Student: How does a nanobody grip a surface that mixes exposed aromatic rings, small polar groups and charges of both signs? The target is the disease resistance protein RPM1 from Vigna, possibly just one domain of it.

Target sequence: MDSLKGALGGNPCLRSLWIGKMDAECFPNEGLLPLSLTSLAISHCRNLKELDYKGLHQLSSLKTLSLCLCSNLQCLPEEGLPKSVSYLEIGECPLLKERCQKEGGKDWKKIAHIVTVKIW

Starting nanobody: QVQLVESGGGLVQAGGSLRLSCAASRSDVIVNVMGWYRQAPGKQRELVADISIGGKIDYADSVKGRFTIARDNAKNTAYLQMNSLKPEDTAVYYCNAFLYYRGFQFLWGQGTQVTVSS

The predicted pose of the binder on its target:
Amino acid sequence: MDSLKGALGGNPCLRSLWIGKMDAECFPNEGLLPLSLTSLAISHCRNLKELDYKGLHQLSSLKTLSLCLCSNLQCLPEEGLPKSVSYLEIGECPLLKERCQKEGGKDWKKIAHIVTVKIW
Amino acid sequence: QVQLVESGGGLVQAGGSLRLSCAASRSDVIVNVMGWYRQAPGKQRELVADISIGGKIDYADSVKGRFTIARDNAKNTAYLQMNSLKPEDTAVYYCNAFLYYRGFQFLWGQGTQVTVSS
Repeated sequence: MDSLKGALGGNPCLRSLWIGKMDAECFPNEGLLPLSLTSLAISHCRNLKELDYKGLHQLSSLKTLSLCLCSNLQCLPEEGLPKSVSYLEIGECPLLKERCQKEGGKDWKKIAHIVTVKIW
Repeated sequence: QVQLVESGGGLVQAGGSLRLSCAASRSDVIVNVMGWYRQAPGKQRELVADISIGGKIDYADSVKGRFTIARDNAKNTAYLQMNSLKPEDTAVYYCNAFLYYRGFQFLWGQGTQVTVSS
């Protein structure tokens, strides 16, 4: 994570970021991601169990969130996602897919307001 | 649209080798992760190997030391060298890619049969 933090700090105008094959169980740490970010994709992070709301909350420009092949990602943050998010894609995340189903999904209430939601 | 073009595969005797190729149909896109999954009859699809644009590789435990994945980022092409093949490697091998083209996309190839005879 230290090398990632250094790289992100050196690019404060970054708008679009892909995080792949990260070994951490919880992401992102508070203050890690640049505030300019409008699009975030997290994929192939097979150890990731939790999204940290404190690290996401500050991303007031974030429009697009994509989560793919995060097989151990269990649920969305209890506090939900940043209000700015208007496009959410969840692909090949079996635990999260079940929780986000419109009919009976325990996390559906956290995403029901998002303009575009794609779960596959 | 981006398509994955697969080649390689076939029938080989145990102990033999095969090389699979998978190319994205466009060179003007960023292909973040490329790799292969395989599915044998009656079994669930499983990861074989994948490699990120930055060179980070994961292998299934069952193929470590026998299979090698590599990619040529200029050609958006991945290669799977399969050495010391065993009958239990018999499966349909599906190329897979996670890429950016008008948004992030997750694509599957059509699959390539690999059959290893004893």

Tutor: It has to cover nonpolar patches without stranding charges away from water. The target's strands present W18, A41, S43, S66, C68 and W120, and its loops add K21, D23, H44, R46, L69 and E92. Numbering runs sequentially along each chain, not by an antibody scheme. Every structure and binding change here is computed, not measured.

Student: The first variant combines the binder swaps N32F, S52D and F98Y. How does it fare?

Tutor: It is a better predicted binder, and all three swaps carry forward. In CDR1, F32 lies against target W18 as the asparagine did, with a broader nonpolar face. In CDR2, D52 touches target W18 as well as K21, whose charge it complements. In CDR3, Y98 keeps the old ring contacts and adds a hydrogen bond to target S66. No single swap can take the credit.

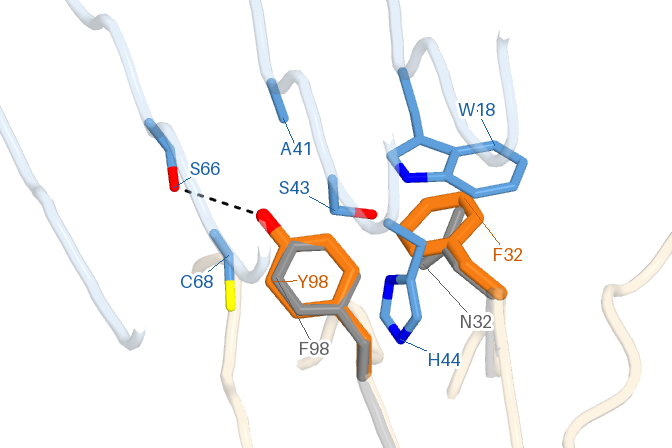
F98Y and N32F near target W18, S43, H44, S66 and C68, with old side chains gray, new ones orange and target residues blue. Here and below, any dashes link polar atoms that lie close in one sampled model; only those that persist from model to model count as bonds in the text.

Student: What about V33T with D50W?

Tutor: That is a large predicted loss, with no reliable binding pose. Binder V33 rested against target W18 and H44, while D50 formed salt bridges with target K21 and R46. A bulky, neutral tryptophan cannot replace that pairing, though the more polar threonine may also contribute.

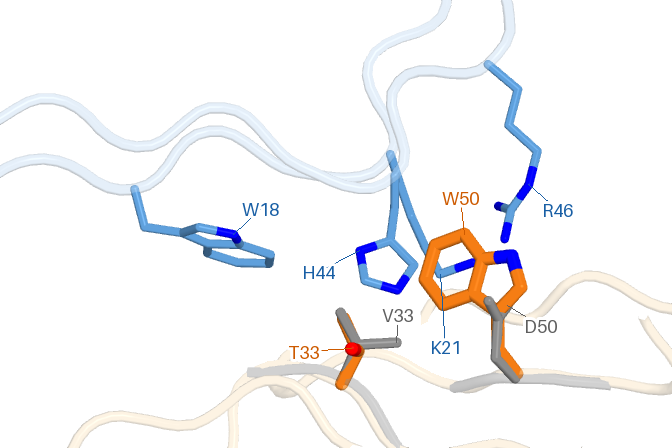
V33T and D50W laid onto the earlier pose, beside target W18, K21, H44 and R46.

Student: And D58N alone?

Tutor: The predicted effect is strongly negative, and the nanobody cannot be placed with confidence. D58, in CDR2, formed a salt bridge with target K21. Asparagine is similar in size but neutral, so the charge probably matters.

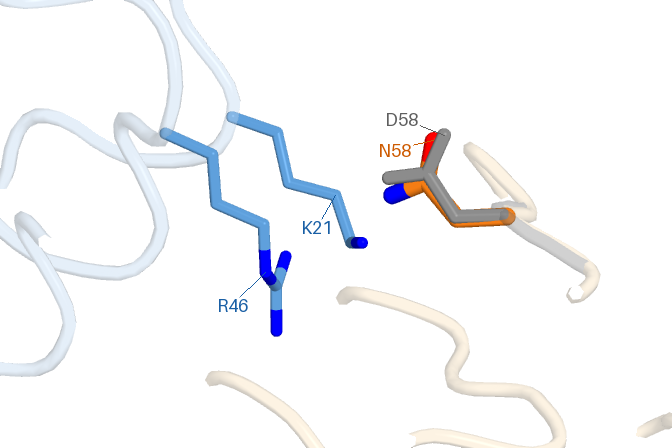
D58N laid onto the earlier pose, beside target K21 and R46.

Student: How do F32I, D52W and Y98M do together?

Tutor: They make a far poorer predicted binder, with no convincing pose. All three original residues touched target W18. The variant removes the rings at 32 and 98 and replaces an acid beside target K21 with a large ring. Any of these could be responsible.

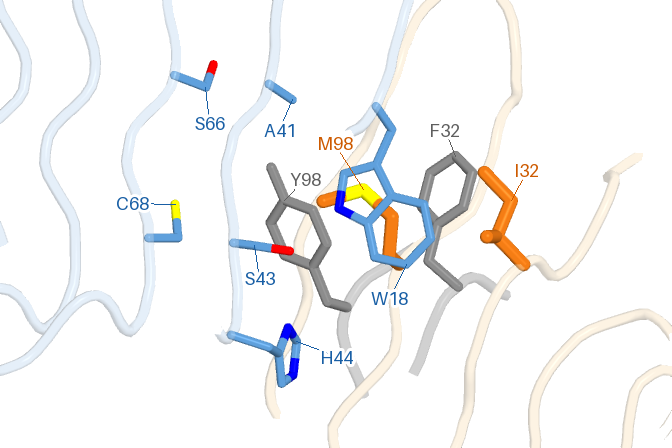
Y98M and F32I with target W18, S43, H44, S66 and C68.

Student: What happens with I51E, I53L and Y98T?

Tutor: The predicted effect is about neutral, so the best design so far stays. The CDR2 isoleucines only grazed the target, and their replacements make no lasting contact. T98 gives up the ring's packing and its bond to target S66 but hydrogen-bonds to S43. Elsewhere, binder V33, Y37 and R45 gain contacts while F106 loses some. Position 98 can evidently do without a ring in this combination, perhaps because the new contacts compensate.

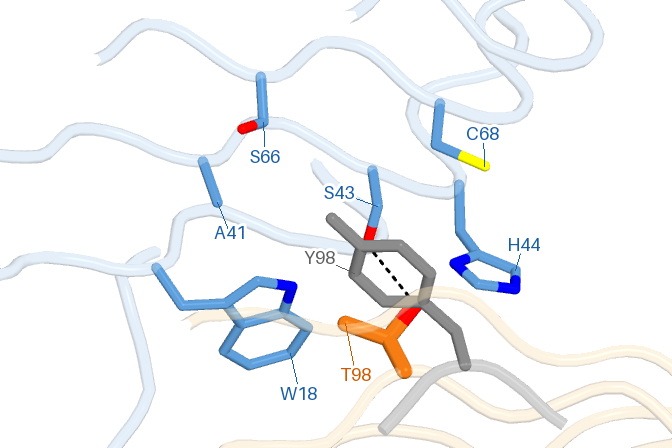
Y98T with target W18, S43, H44, S66 and C68.

Student: And F32Y with N96I?

Tutor: A large predicted loss follows. Y32 still meets target W18, while I96, in CDR3, loses the asparagine's faint contact with target L69. Binder F106 also comes away from target C68 and E92. The added hydroxyl or a disturbed CDR3 could be at fault.

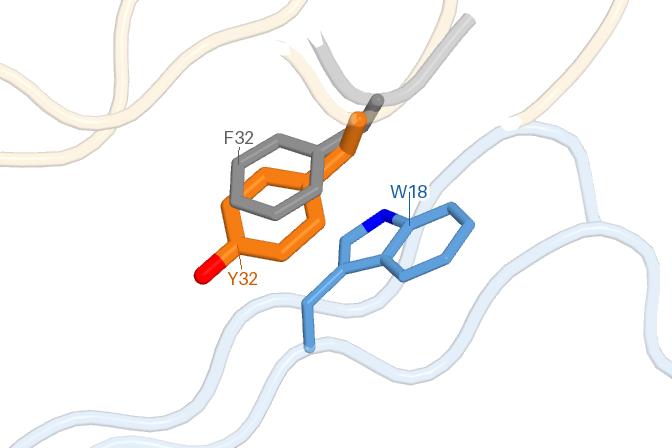
F32Y beside target W18.

Student: Suppose F32Y comes with D52V and Y98N instead?

Tutor: That variant is a much poorer predicted binder and has no dependable pose. It removes the acid beside target K21 and the ring that covered target W18, S43, H44 and C68. F32Y recurs here, but its own effect is not isolated.

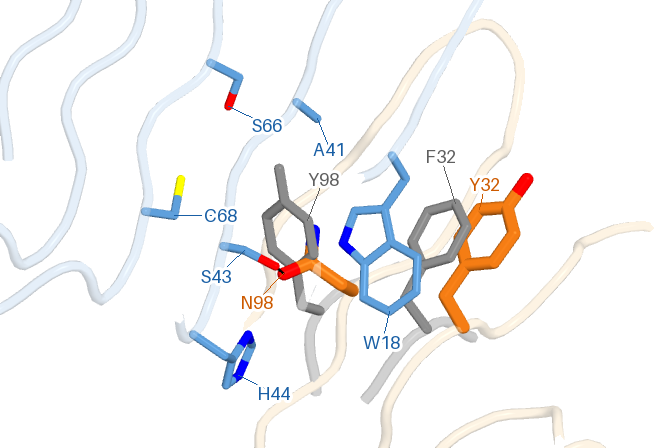
Y98N and F32Y with target W18, S43, H44 and C68.

Student: What do V33D and F106M do?

Tutor: Their predicted effect is strongly negative, leaving the pose uncertain. Binder V33 lay against target W18 and H44, where burying a charge is probably costly. F106, in CDR3, covered target C68, L69, E92 and W120, and whether flexible methionine alone would serve there is unknown.

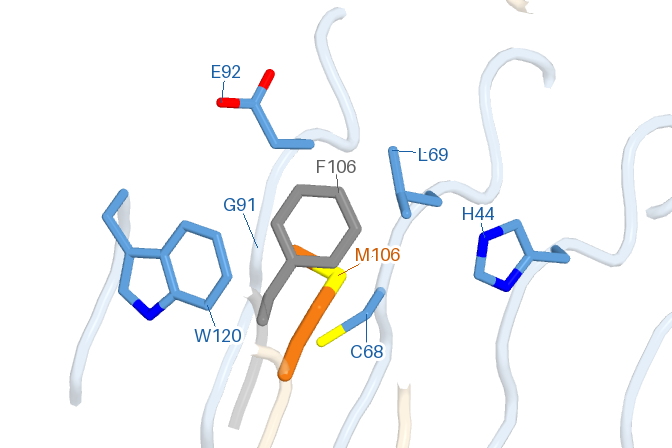
F106M with target C68, L69, E92 and W120.

Student: And F106H by itself?

Tutor: It brings a large predicted loss. Histidine touches the same target residues, and binder R45 even gains a salt bridge with target E92, so the contacts don't explain it. Possibly a polar ring suits this largely nonpolar patch poorly.

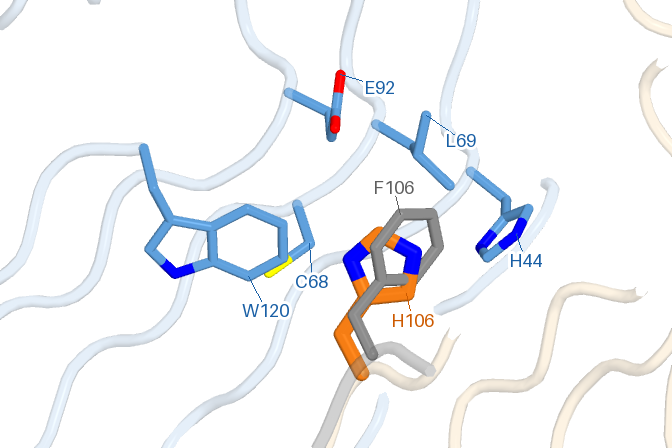
F106H with target C68, L69, E92 and W120.

Student: How about V29A with F106L?

Tutor: This is a predicted gain and becomes the best design so far. Position 29, in CDR1, has no stable target contact before or after. L106 keeps the phenylalanine's partners, so that patch does not require a ring. Binder V33 and D50 gain packing against target K21, and framework R45 pairs with target E92, although Y98 leaves target H44. Leucine may fit more comfortably, but an indirect effect of A29 remains possible.

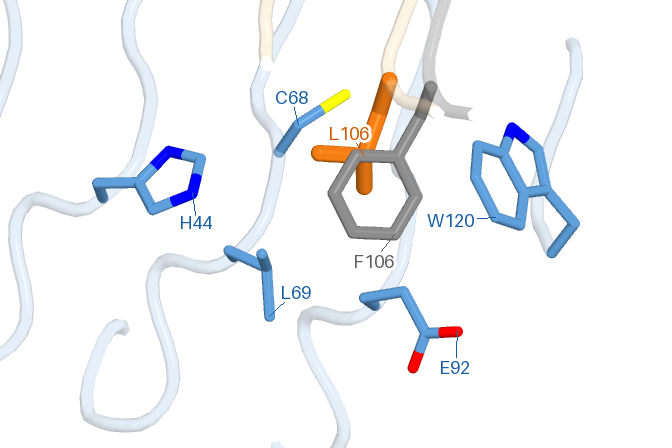
F106L with target C68, L69, E92 and W120.

Student: What does V33T do on its own?

Tutor: It makes a far poorer predicted binder. Valine touched target W18, K21 and H44, whereas threonine loses W18, and binder W108 loses its packing against target E92. The two side chains have nearly the same shape, which suggests that this spot favors a methyl over a hydroxyl.

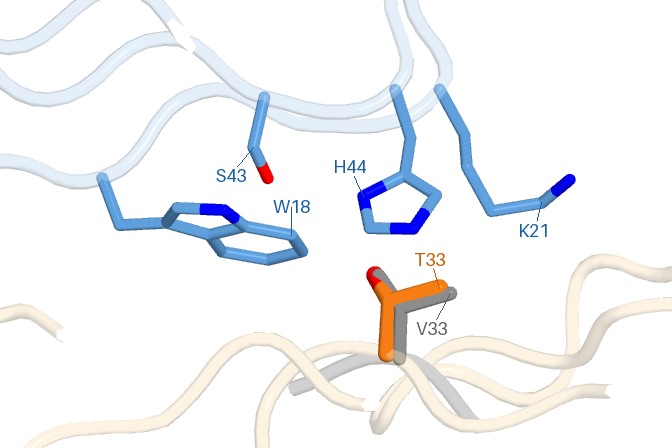
V33T with target W18, K21, S43 and H44.

Student: And Y98P?

Tutor: The predicted loss is large. Tyrosine spanned target W18, A41, S43 and C68, but proline reaches only W18 and H44. The contacts of binder V33, F104 and L106 change too, so proline may reshape CDR3 as well as covering less.

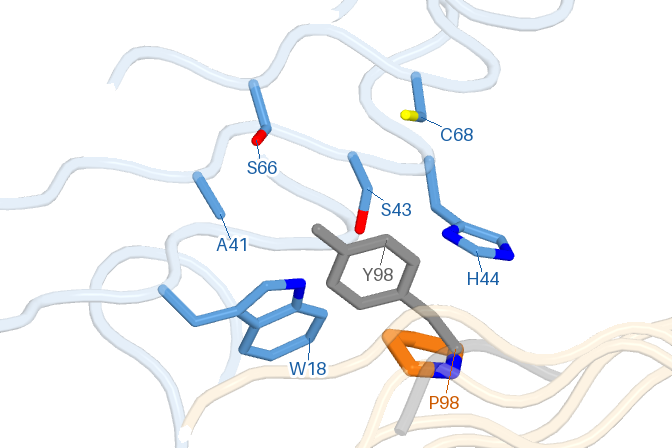
Y98P with target W18, A41, S43, H44 and C68.

Student: What comes of D50E with F104L?

Tutor: The predicted effect is strongly negative. E50 keeps the salt bridges to target K21 and R46, but binder D58 loses its bridge to R46, and N96 its hydrogen bond to target H44. In CDR3, F104 lay against target W18 and A41, while L104 only brushes A41 and S66. The longer acid may upset its neighbors, the missing ring may matter, or both.

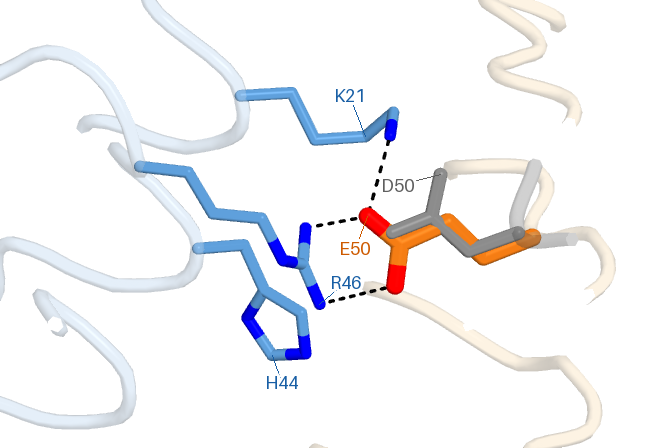
D50E with target K21, H44 and R46.

Student: What about Y98F?

Tutor: It is a better predicted binder, and the swap is kept, restoring the starting residue. Both rings contact target W18, A41, S43 and C68. By this stage tyrosine no longer shows its hydrogen bond to target S66, so removing the hydroxyl may spare the cost of burying an unpaired polar group.

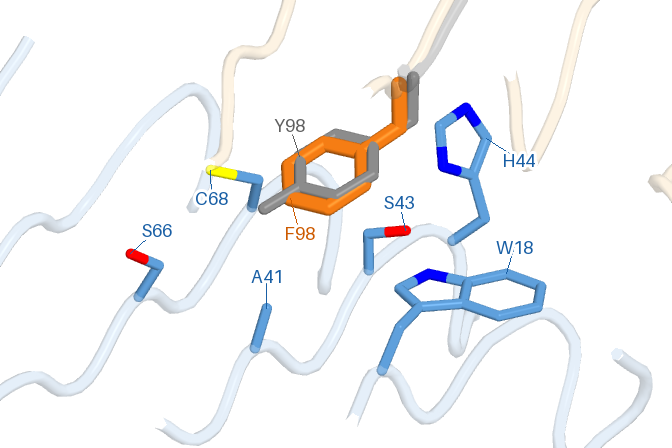
Y98F with target W18, A41, S43, S66 and C68.

Student: How does F104P fare?

Tutor: It gives a predicted loss. The ring's packing against target W18 and A41 is replaced by glancing contacts with A41, S66 and E89. Reduced cover of W18 is a plausible cause, though proline also constrains the backbone.

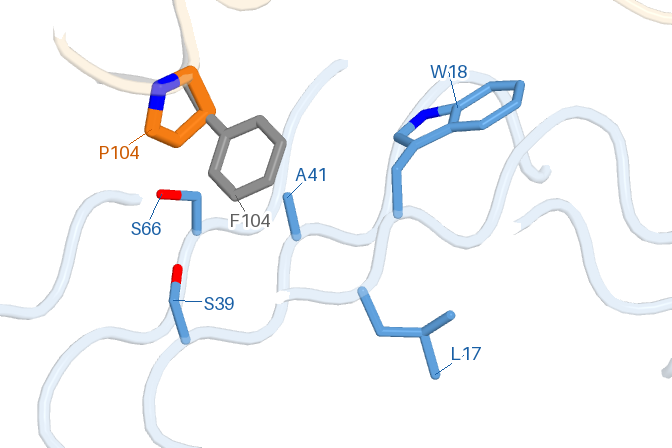
F104P with target L17, W18, S39, A41 and S66.

Student: And F98N?

Tutor: That is a much poorer predicted binder. Asparagine hydrogen-bonds to target W18 and S43 but gives up the packing across W18, A41, S43 and C68. Binder W108 also loses its hydrogen bond to target E92. The new bonds apparently fail to repay those losses. Threonine was tolerated here, but with different companion swaps and gains elsewhere.

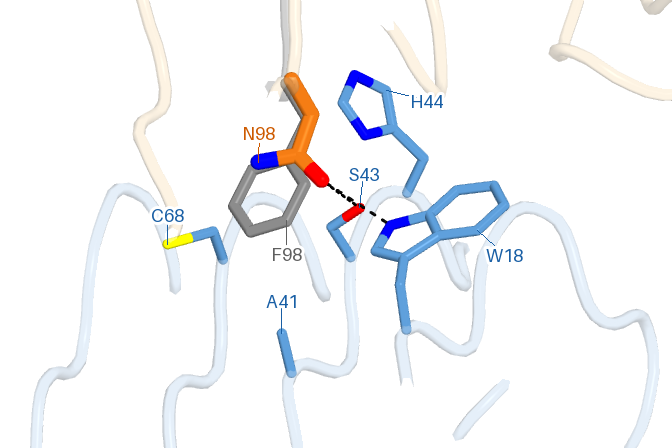
F98N with target W18, A41, S43 and C68.

Student: What happens with I57R, F98L and L106I?

Tutor: Together they cause a large predicted loss, and the pose moves. Position 57, in CDR2, only skims target K21 either way. L98 retains just target W18, while I106 trades target E92 and W120 for W18 and H44. Binder F32 and V33 leave W18, and D50 loses its bridge to target R46. Like charges also approach, binder K56 near target K21 and binder D58 near target D23. The shift probably spoils both packing and charge pairing, but which swap drives it is unclear.

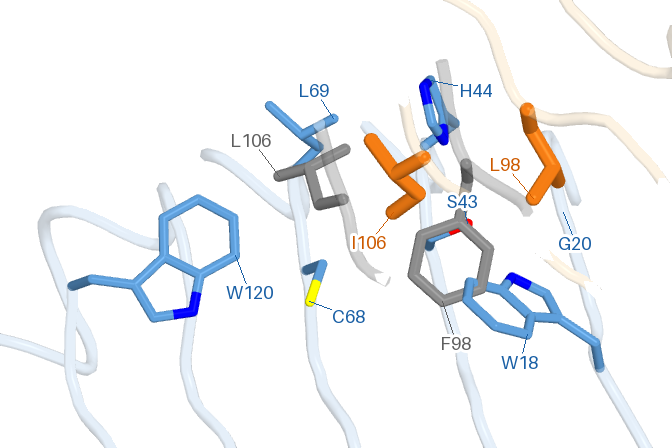
L106I and F98L with target W18, H44, C68, L69 and W120.

Student: And D50N, I57L and L106K?

Tutor: The predicted effect is strongly negative, with no trustworthy pose. N50 lacks the charge that paired with target K21 and R46, and K106 brings a charge to where leucine met target C68, L69 and W120, albeit near E92. Either seems a likelier cause than the mild swap at peripheral position 57.

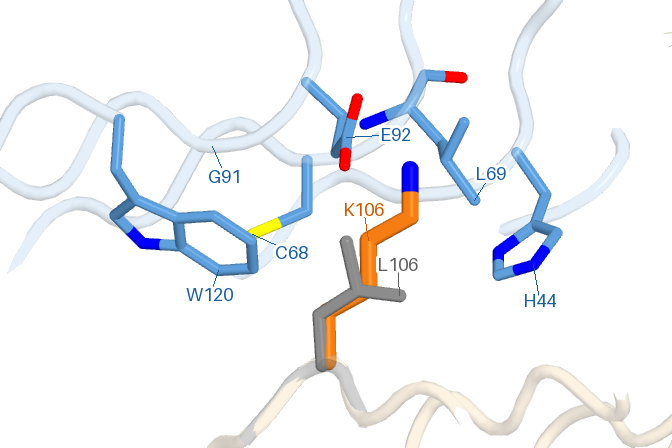
L106K laid onto the earlier pose, beside target C68, L69, E92 and W120.

Student: Which design comes out best overall?

Tutor: The one carrying V29A, N32F, S52D and F106L, with phenylalanine back at 98. It is a far better predicted binder than the start, and its interface is modelled with confidence.

Final sequence: QVQLVESGGGLVQAGGSLRLSCAASRSDAIVFVMGWYRQAPGKQRELVADIDIGGKIDYADSVKGRFTIARDNAKNTAYLQMNSLKPEDTAVYYCNAFLYYRGFQLLWGQGTQVTVSS

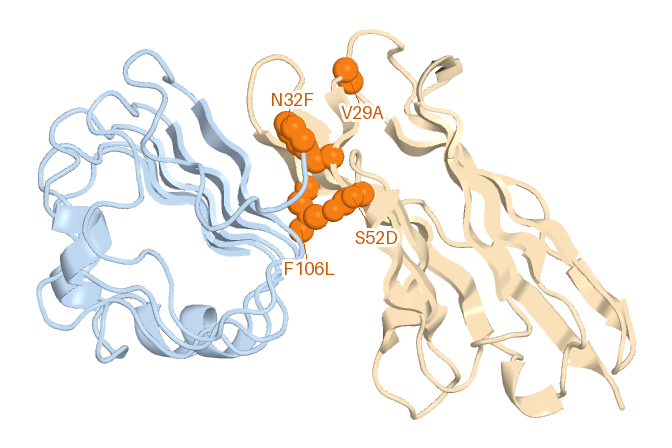
The whole final complex, with the target pale blue, the binder pale orange and side chains that differ from the start as orange spheres.

Student: So what does this target want from a binder?

Tutor: The predictions favor nonpolar cover around target W18, supplied by binder F32, V33, F98 and F104. Single swaps support valine at 33 and phenylalanine at 98 and 104, while the evidence for F32 comes only from combinations. At 106 they favor a hydrophobic side chain against target C68, L69 and W120, with leucine in the best design.

They also favor matched charges beside that packing. Binder D50 and D58 pair with target K21 and R46, with D52 next to K21. Binder K56 pairs with target D23, framework R45 and W108 engage target E92, and binder N96 hydrogen-bonds to target H44.

The predictions argue against neutralizing the acids that form those salt bridges, putting polar groups at 33 or 106, or placing proline at 98 or 104. They also warn against assuming that a new hydrogen bond will repay the packing given up to make it.